# Substitutions in an antibody Fv against a winged helix protein

The target was a winged helix DNA-binding domain-containing protein.

Target sequence: MGKEPDSDFNIEALDDVIHGRLRLGIMAFLSTAESADFTLLKNRLQATDGNLSVQLRKLEEAGYVAIDKAFVGKKPLTTVTLSDAGRTAYIGYLDAMRKLIADSGG

Starting Fv, numbered sequentially along each chain: VH: QVQLVQSGAEVKKPGASVKVSCKAFGYTNLKDLLHWVRQAPGQGLEWVGWIPLLRGFTNYAQKFQGRVTMTRDTSISTAYMELSRLRSDDTAVYYCARNEGQSSANNRLDYWGQGTMVTVSS VL: DIQMTQSPSSVSASVGDRVTIACRASQSISNRLNWYQQRPGKAPQLLIYAATNLQSGVPSRFSGSGSGTDFTLTINSLQPEDFATYYCQQHHQSTYTFGGGTKLEIK

Predicted complex (target, then binder):
């Protein structure tokens, strides 16, 4: 039994910064891990360096992740951390998706 | 340096609403969060909620859900907290505070407003 | 909800003393714990973040330790300006809870 879209589902709650395959994957991973280095994310999500960098920049510009570039000894290390705004937006995205699935799963 | 300046003291009757403002001066990052924290006379600190300055959802403590609304006007660097259906136990100083850290690992409230006394009395 | 229990609720001490204040979380919060000082009539001020990191401008006589569920704020060699109320605050997974506070009074 489905529900009327206007009562339960709002398409604008599907955050368009999160609604992308790699960006959703990044947010999903960080929601559990909170932070990860670039190499870990690249390998886990099977991404290229260039594509991952572009998607992380989009998330950073939205305020959903913080990117810290530092050195451990002499080795460069890029660490990506989920922000409070990003966590809350991800939860909102998941809630919107649950409503969409409930309407469709009839 | 960042400075947070809040609106003046308010006296309200039970059942009314109050809207407190918090204006930021100096460098502010639109990715920062603005928190509201209250303190009843002689009591401890109680988190009310936060609002992202750029985008995203507000986050309210469950105790205040349904009675509090947080908004912002980025064109004048000002955030607002409105509390409705006031009761005498809402009498408190209400602080705004900036969360400097972008990542959740380093979140902290490093700059605080001066506080706004809200008194709810019959 | 993550509950934060501070102890003691108050402590009396003299200038020059060493004081420790404890904060316990109801579940692991990793190092997501901050400490604040509030002098009478003033807004709180940040002392320690991420359990152990001293905020810029805070005297080195303050230190924080702990992780997981048990945390401690230590003040070495108390000064007159340190008599205030101290709060811990957790921020694990974007939730925010303050401890009940510890009032540090002159003996």
């Amino acid at each position: 039994m489905g529900k009327e879209p206007d009562s339960d589902f709002n398409i604008e709650a599907l955050d368009d910064v999160i609604h992308g395959r790699l960006r959703l994957g990044i947010m999903a991973f960080l929601s559990t891990a909170e932070s990860a280095d670039f190499t870990l994310l690249k390998n886990r999500l099977q991404a290229t360096d260039g594509n991952l960098s572009v998607q992380l920049r989009k998330l950073e510009e939205a305020g959903y992740v913080a990117i810290d570039k530092a050195f451990v000894g002499k080795k460069p290390l890029t660490t990506v951390t989920l922000s409070d705004a990003g966590r809350t937006a991800y939860i909102g995205y998941l809630d919107a998706m649950r409503k969409l699935i409930a309407d469709s799963g009839g | 340096q960042v400075q947070l300046v809040q609106s003046g003291a308010e006296v309200k009757k039970p059942g009314a609403s109050v809207k407190v403002s918090c204006k930021a001066f100096g460098y502010t990052n639109l990715k920062d969060l603005l928190h509201w924290v209250r303190q009843a006379p002689g009591q401890g600190l109680e988190w009310v909620g936060w609002i992202p300055l750029l985008r995203g959802f507000t986050n309210y403590a469950q105790k205040f859900q349904g009675r509090v609304t947080m908004t912002r006007d980025t064109s004048i660097s000002t955030a607002y907290m409105e509390l409705s259906r006031l009761r005498s136990d809402d009498t408190a100083v209400y602080y705004c505070a900036r969360n400097e850290g972008q990542s959740s690992a380093n979140n902290r409230l490093d700059y605080w407003g001066q506080g706004t006394m809200v008194t709810v009395s019959s | 909800d993550i509950q934060m229990t501070q102890s003691p609720s108050s402590v009396s001490a003299s200038v020059g003393d060493r004081v420790t204040i404890a904060c316990r979380a109801s579940q692991s919060i990793s190092n997501r714990l901050n400490w604040y000082q509030q002098r009478p009539g003033k807004a709180p001020q940040l002392l320690i973040y991420a359990a152990t990191n001293l905020q810029s401008g805070v005297p080195s006589r303050f230190s924080g330790s702990g992780s997981g569920t048990d945390f401690t704020l230590t003040i070495n060699s108390l000064q007159p300006e340190d008599f205030a109320t101290y709060y811990c605050q957790q921020h694990h997974q974007s939730t925010y809870t303050f401890g009940g506070g510890t009032k540090l009074e002159i003996k």

All structures and binding effects described here, however plausible, were computed rather than measured.

## Mutant 1: H:p.Asn29Phe

H:Asn29 in CDR-H1 had no stable contact with the target and was replaced by phenylalanine. (H: and L: mark the binder's heavy and light chains; target residues have no prefix.) Put simply, the substitution was predicted to make the binder stick less tightly, so the starting design remained the baseline, the best design so far.

The mutant could not be placed on the target with confidence, and contacts did not explain the loss. A bulky ring may have disturbed the loop's shape.

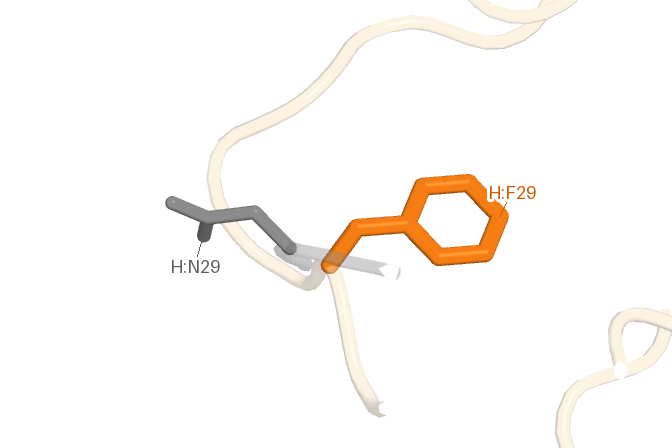
H:p.Asn29Phe, with the old side chain gray and the new one orange; target residues, blue in close-ups, were too distant to draw. Each close-up shows one of several predicted models, with close polar atoms joined by dashes; the text counts only contacts that most of the models share.

## Mutant 2: H:p.Asn99His and H:p.Ser103Ile

In CDR-H3, H:Asn99 had grazed Asp84, and H:Ser103 had rested against Thr81. Upon their replacement by histidine and isoleucine, the complex was predicted to form far less readily, and both substitutions were dropped.

No reliable binding geometry emerged. Two larger side chains may have crowded the loop, but their effects could not be separated.

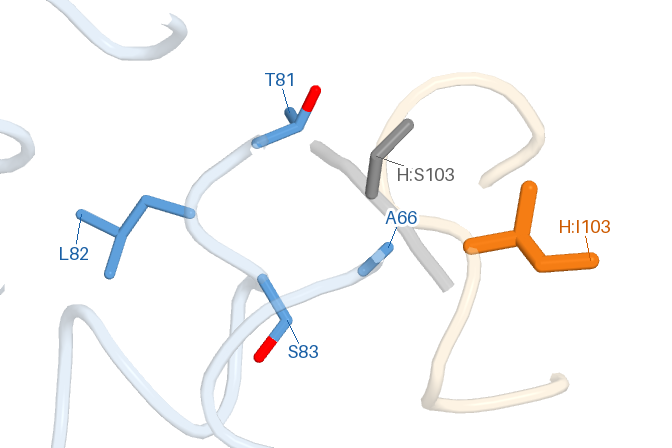
H:p.Ser103Ile with target residues Ala66, Thr81, Leu82 and Ser83.

## Mutant 3: H:p.Trp50Arg

Arginine replaced H:Trp50 of CDR-H2, whose ring had lain against Asp84, Ala85 and Thr88 on a target helix. In this variant, predicted recognition of the target was much poorer than in the baseline, so tryptophan stayed.

The modelled placement was again uncertain. Although arginine could in principle pair with Asp84, its flexible, charged side chain was probably a poor substitute for a broad aromatic surface.

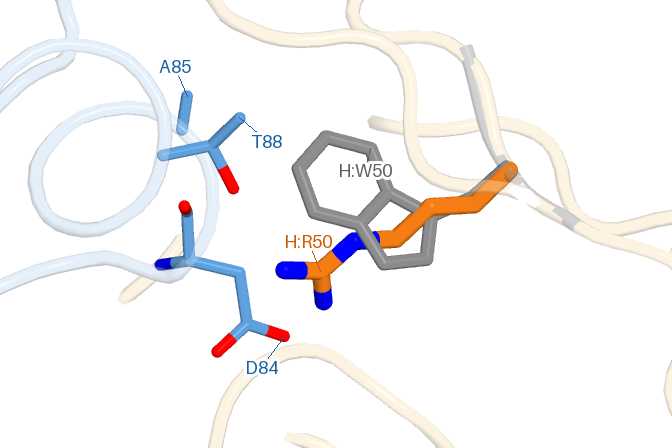
H:p.Trp50Arg, superimposed on the baseline pose, with target residues Asp84, Ala85 and Thr88.

## Mutant 4: H:p.Asn107Ser

H:Asn107 in CDR-H3, which had hydrogen-bonded to Asp84, was shortened to serine. Here is what that did to the binder: it raised predicted affinity, and the mutant became the baseline.

Serine kept the bond, H:Asn99 gained its own to Asp84, and H:Phe57 exchanged contact with Gly92 for Tyr64 and Ala85. The H:Arg55 salt bridge to Asp16 and the L:Ser94 hydrogen bond to Arg87 were lost. The smaller polar residue may have let the loops settle more comfortably around Asp84.

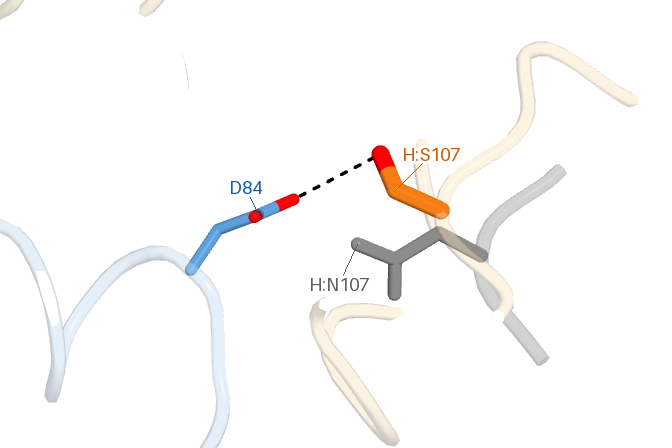
H:p.Asn107Ser with target residue Asp84.

## Mutant 5: H:p.Ala105Leu and L:p.Gln93Asn

H:Ala105 in CDR-H3 had only brushed Glu34, as L:Gln93 in CDR-L3 had Arg87. Honestly, with leucine and asparagine in their places, the mutant looked like an improvement in the predictions, and both were carried forward.

H:Leu105 reached across to Glu34 and Thr81, while L:Asn93 stayed at the fringe of Arg87. L:Ser94 regained its bond to Arg87, and a close approach between the positive charges of L:Arg32 and Arg87 disappeared. Added packing and reduced repulsion could both have helped, so neither substitution could be credited alone.

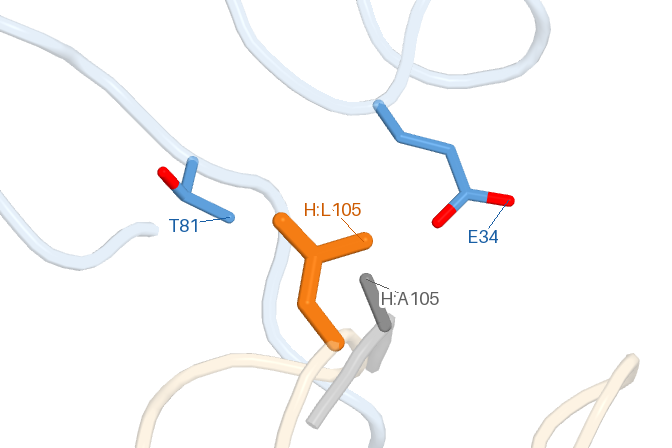
H:p.Ala105Leu with target residues Glu34 and Thr81.

## Mutant 6: H:p.Leu33Asn

H:Leu33 in CDR-H1, which had sat against Asp84, became asparagine. Put simply, this was expected to make the binder hold less tightly, and leucine was retained.

H:Asn33 only skimmed Asp84 and Ala85. H:Lys31 lost its packing with Glu61 and Gly63, H:Ser103 left Thr81, and L:Arg32 again approached Arg87. New hydrogen bonds, between the backbones of H:Gly101 and Asp84 and from L:Ser94 to Thr88, apparently did not compensate in this setting.

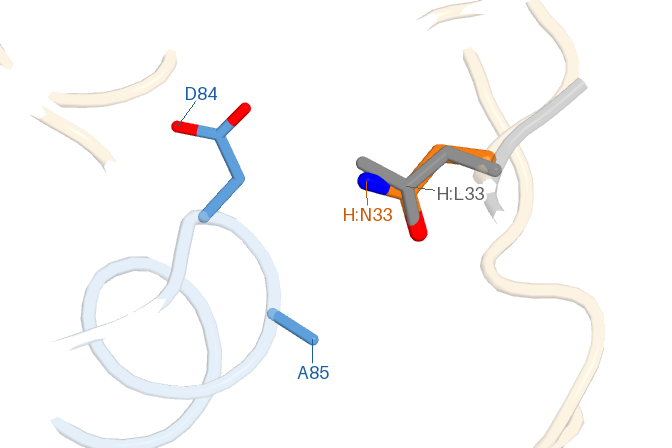
H:p.Leu33Asn with target residues Asp84 and Ala85.

## Mutant 7: H:p.Gln102Ile and L:p.Ser94Gly

H:Gln102 in CDR-H3 had lightly touched Ala66 and Leu82 through Asp84. L:Ser94 in CDR-L3 had leaned on Asp84 and hydrogen-bonded to both Asp84 and Arg87. Upon the double substitution, the complex was computed to form far less readily, and the baseline stood.

H:Ile102 packed against Ala66 and Ser83, but L:Gly94 kept only faint contacts. Asp84 gained a bond from L:Tyr96 while losing one from H:Asn99. Removal of the serine hydroxyl was a plausible cause, though it was not tested alone.

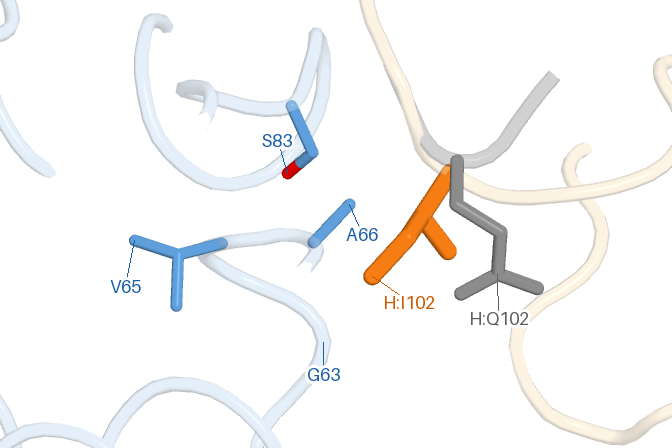
H:p.Gln102Ile with target residues Gly63, Val65, Ala66 and Ser83.

## Mutant 8: H:p.Asp32His and H:p.Leu33Asn

H:Leu33, with its Asp84 contact, again became asparagine, now alongside histidine in place of H:Asp32, which had no lasting target contact. In this variant, predicted recognition was about equal to that of the baseline, and neither substitution was kept.

H:His32 did not engage the target, and H:Asn33 hardly did. H:Arg55 gained contacts with Asp16 and Val17, while H:Lys31 again lost packing. Because asparagine alone had been unfavorable, histidine seemed to offset its cost indirectly.

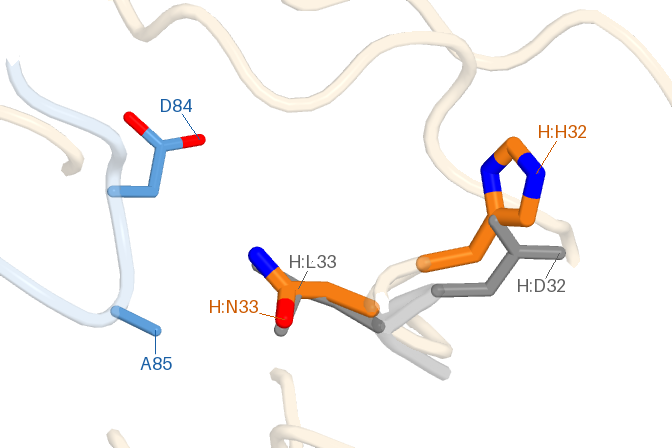
H:p.Leu33Asn and H:p.Asp32His with target residues Asp84 and Ala85.

## Mutant 9: H:p.Pro52His and H:p.Phe57Val

In CDR-H2, H:Pro52 had scarcely reached Ala85, whereas H:Phe57 had covered Tyr64, Ala85, Thr88 and Ala89. Here is what histidine and valine did at these positions: they raised predicted affinity, and both joined the baseline.

H:His52 took over the Ala85 contact, and H:Val57 retained Thr88 and Ala89. Salt bridges formed from H:Lys31 to Glu60 and from H:Arg55 to Asp16, and L:Tyr96 replaced H:Asn99 as a hydrogen-bond partner of Asp84. Redistributing bulk within the loop may have improved its fit to the helix, though the individual contributions were unknown.

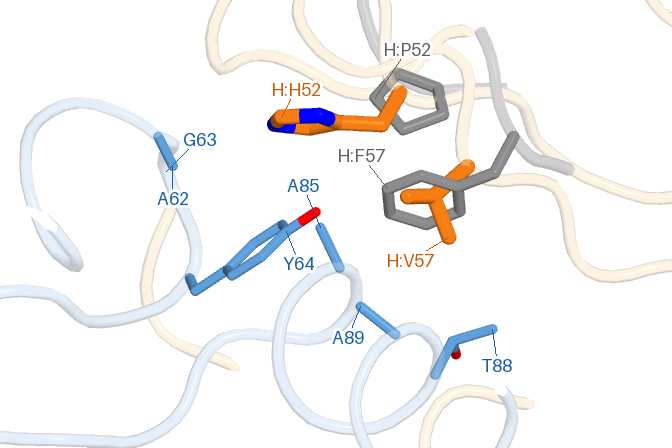
H:p.Phe57Val and H:p.Pro52His with target residues including Tyr64, Ala85, Thr88 and Ala89.

## Mutant 10: H:p.Asn29Asp

H:Asn29, still without a steady partner on the target, became aspartate. Honestly, the prediction looked like a wash, and asparagine remained.

H:Asp29 found no partner either. H:Ser103 regained Thr81, while H:Lys31 lost its salt bridge to Glu60. The position seemed to tolerate a residue of similar size better than it had phenylalanine.

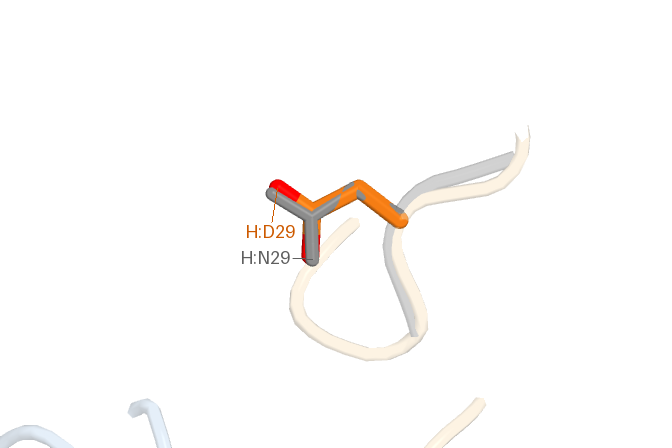
H:p.Asn29Asp, with no target residue near enough to draw.

## Mutant 11: H:p.Trp50Asn

H:Trp50, still spanning Asp84, Ala85 and Thr88, was exchanged for asparagine. Put simply, the modelled binder stuck far less tightly, and the substitution was discarded.

H:Asn50 made no stable contact, and L:Ser94 lost its hydrogen bonds to Asp84 and Arg87. Together with the arginine mutant, this suggested that the large ring was central to the fit and perhaps supported the neighboring polar contacts.

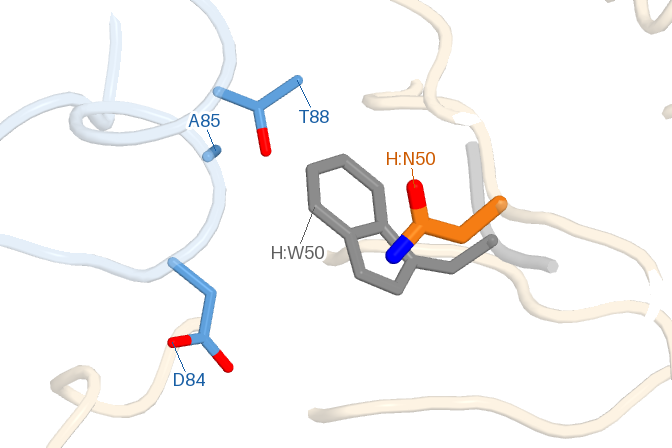
H:p.Trp50Asn with target residues Asp84, Ala85 and Thr88.

## Mutant 12: H:p.Ser104Pro and L:p.Asn93Ile

H:Ser104 in CDR-H3 had touched Ser83 and bonded to the Leu82 backbone through both its own backbone and its hydroxyl. L:Asn93 had only grazed Arg87. Upon introduction of proline and isoleucine, the complex was predicted to form less readily, so the baseline was unchanged.

H:Pro104 rested on Thr81 without bonding to Leu82, and L:Ile93 remained marginal. H:Leu105 lost Thr81, and H:Ser107 its bond to Asp84. Proline, lacking both an amide hydrogen and a hydroxyl, probably suited this target strand poorly, although isoleucine may have contributed.

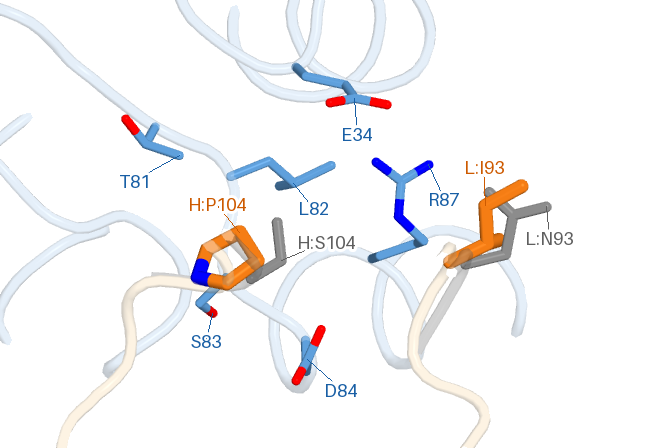
H:p.Ser104Pro and L:p.Asn93Ile with target residues including Thr81, Leu82, Ser83 and Arg87.

## Mutant 13: H:p.Gln102Ile and H:p.Asn106Thr

In this baseline, H:Gln102 had just brushed Ser83, and H:Asn106, also in CDR-H3, had no persistent contact. In the variant carrying isoleucine and threonine, computed recognition roughly matched the baseline, and neither was adopted.

H:Ile102 lay against Ala66, H:Thr106 stayed unengaged, and the H:Lys31 salt bridge to Glu60 was lost. Since isoleucine was tolerated here, L:p.Ser94Gly became the likelier cause of the large loss in mutant 7, although the backgrounds differed.

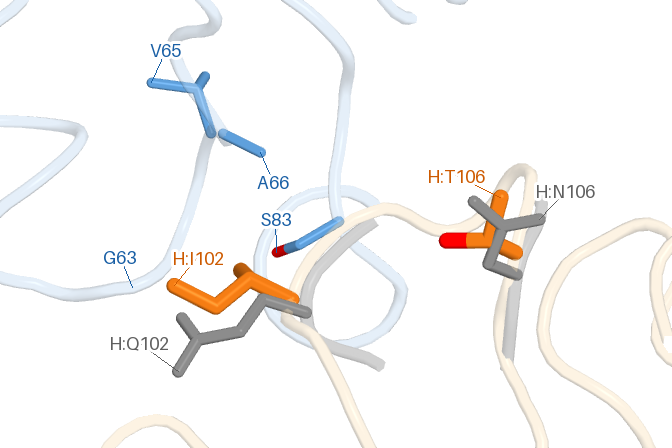
H:p.Gln102Ile and H:p.Asn106Thr with target residues Gly63, Val65, Ala66 and Ser83.

## Mutant 14: H:p.Arg55Trp and L:p.Ser94His

H:Arg55 in CDR-H2 had formed salt bridges with Asp15 and Asp16, lain along Ala62 and Tyr64, and hydrogen-bonded to Tyr64. L:Ser94 had bonded to Asp84 and Arg87. Here is what tryptophan and histidine did in their places: they sharply lowered predicted affinity, and both were rejected.

The mutant had no dependable modelled position on the target. Lost charge pairing, crowding near Asp84, or both could have been responsible.

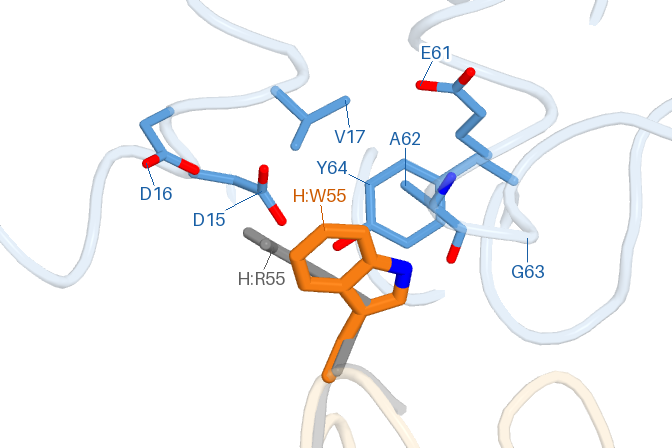
H:p.Arg55Trp, superimposed on the baseline pose, with target residues including Asp15, Asp16, Ala62 and Tyr64.

## Mutant 15: H:p.Asn99Ser

H:Asn99 in CDR-H3, by now in only slight contact with Asp84, became serine. Honestly, this looked like a step forward in predicted binding, and it became the baseline.

H:Ser99 itself made no stable contact, but H:Gln102 gained packing against Gly63 and a hydrogen bond to the Val65 backbone. The backbone pairing of H:Ser104 with Leu82 and the H:Ser107 bond to Asp84 were lost. The benefit was probably indirect, with the smaller residue allowing the loop to rearrange.

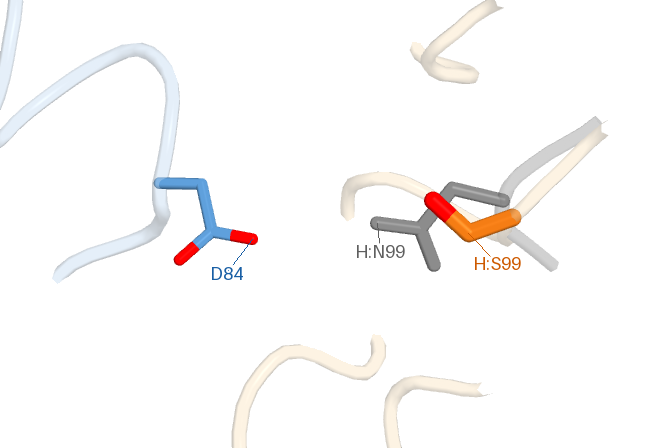
H:p.Asn99Ser with target residue Asp84.

## The resulting design

Mutant 15 was the best design overall, with a confidently modelled interface and far better predicted binding than the start. It carried H:p.Pro52His, H:p.Phe57Val, H:p.Asn99Ser, H:p.Ala105Leu, H:p.Asn107Ser and L:p.Gln93Asn.

Final sequence: VH: QVQLVQSGAEVKKPGASVKVSCKAFGYTNLKDLLHWVRQAPGQGLEWVGWIHLLRGVTNYAQKFQGRVTMTRDTSISTAYMELSRLRSDDTAVYYCARSEGQSSLNSRLDYWGQGTMVTVSS VL: DIQMTQSPSSVSASVGDRVTIACRASQSISNRLNWYQQRPGKAPQLLIYAATNLQSGVPSRFSGSGSGTDFTLTINSLQPEDFATYYCQQHHNSTYTFGGGTKLEIK

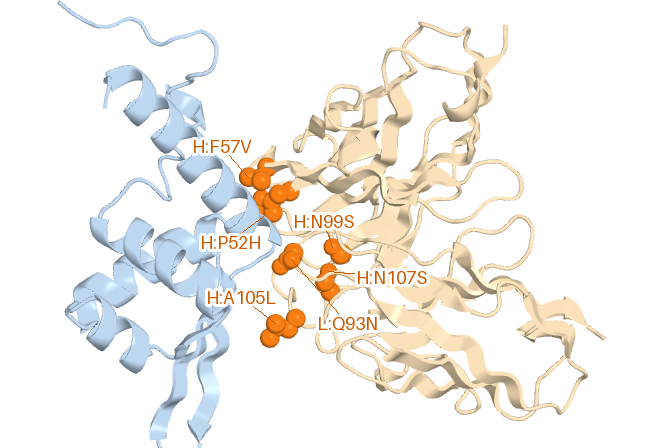
The whole final complex, with the target pale blue, the binder pale orange and side chains differing from the start as orange spheres.

## What this target wanted from a binder

The predictions favored an interface built around Asp84 and its helix. H:Trp50 supplied a broad aromatic face, H:Leu33 added nonpolar packing, and L:Ser94 and L:Tyr96 offered hydrogen bonds. Around this core, positive side chains met acidic ones: H:Arg55 with Asp15 and Asp16, H:Lys31 with Glu60, and L:Arg32 with Glu34.

Predicted gains came from small polar residues at H:99 and H:107, histidine at H:52 paired with valine at H:57, and leucine at H:105 paired with asparagine at L:93. H:Gln102 and H:Ser104 provided polar groups for the target's backbone at Val65 and Leu82.

The predictions disfavored arginine or asparagine at H:50, phenylalanine at H:29, and asparagine alone at H:33. With less certainty about individual positions, they also argued against paired substitutions that enlarged H:99 and H:103, placed proline at H:104, or removed the charge of H:Arg55 or the small hydroxyl side chain of L:Ser94.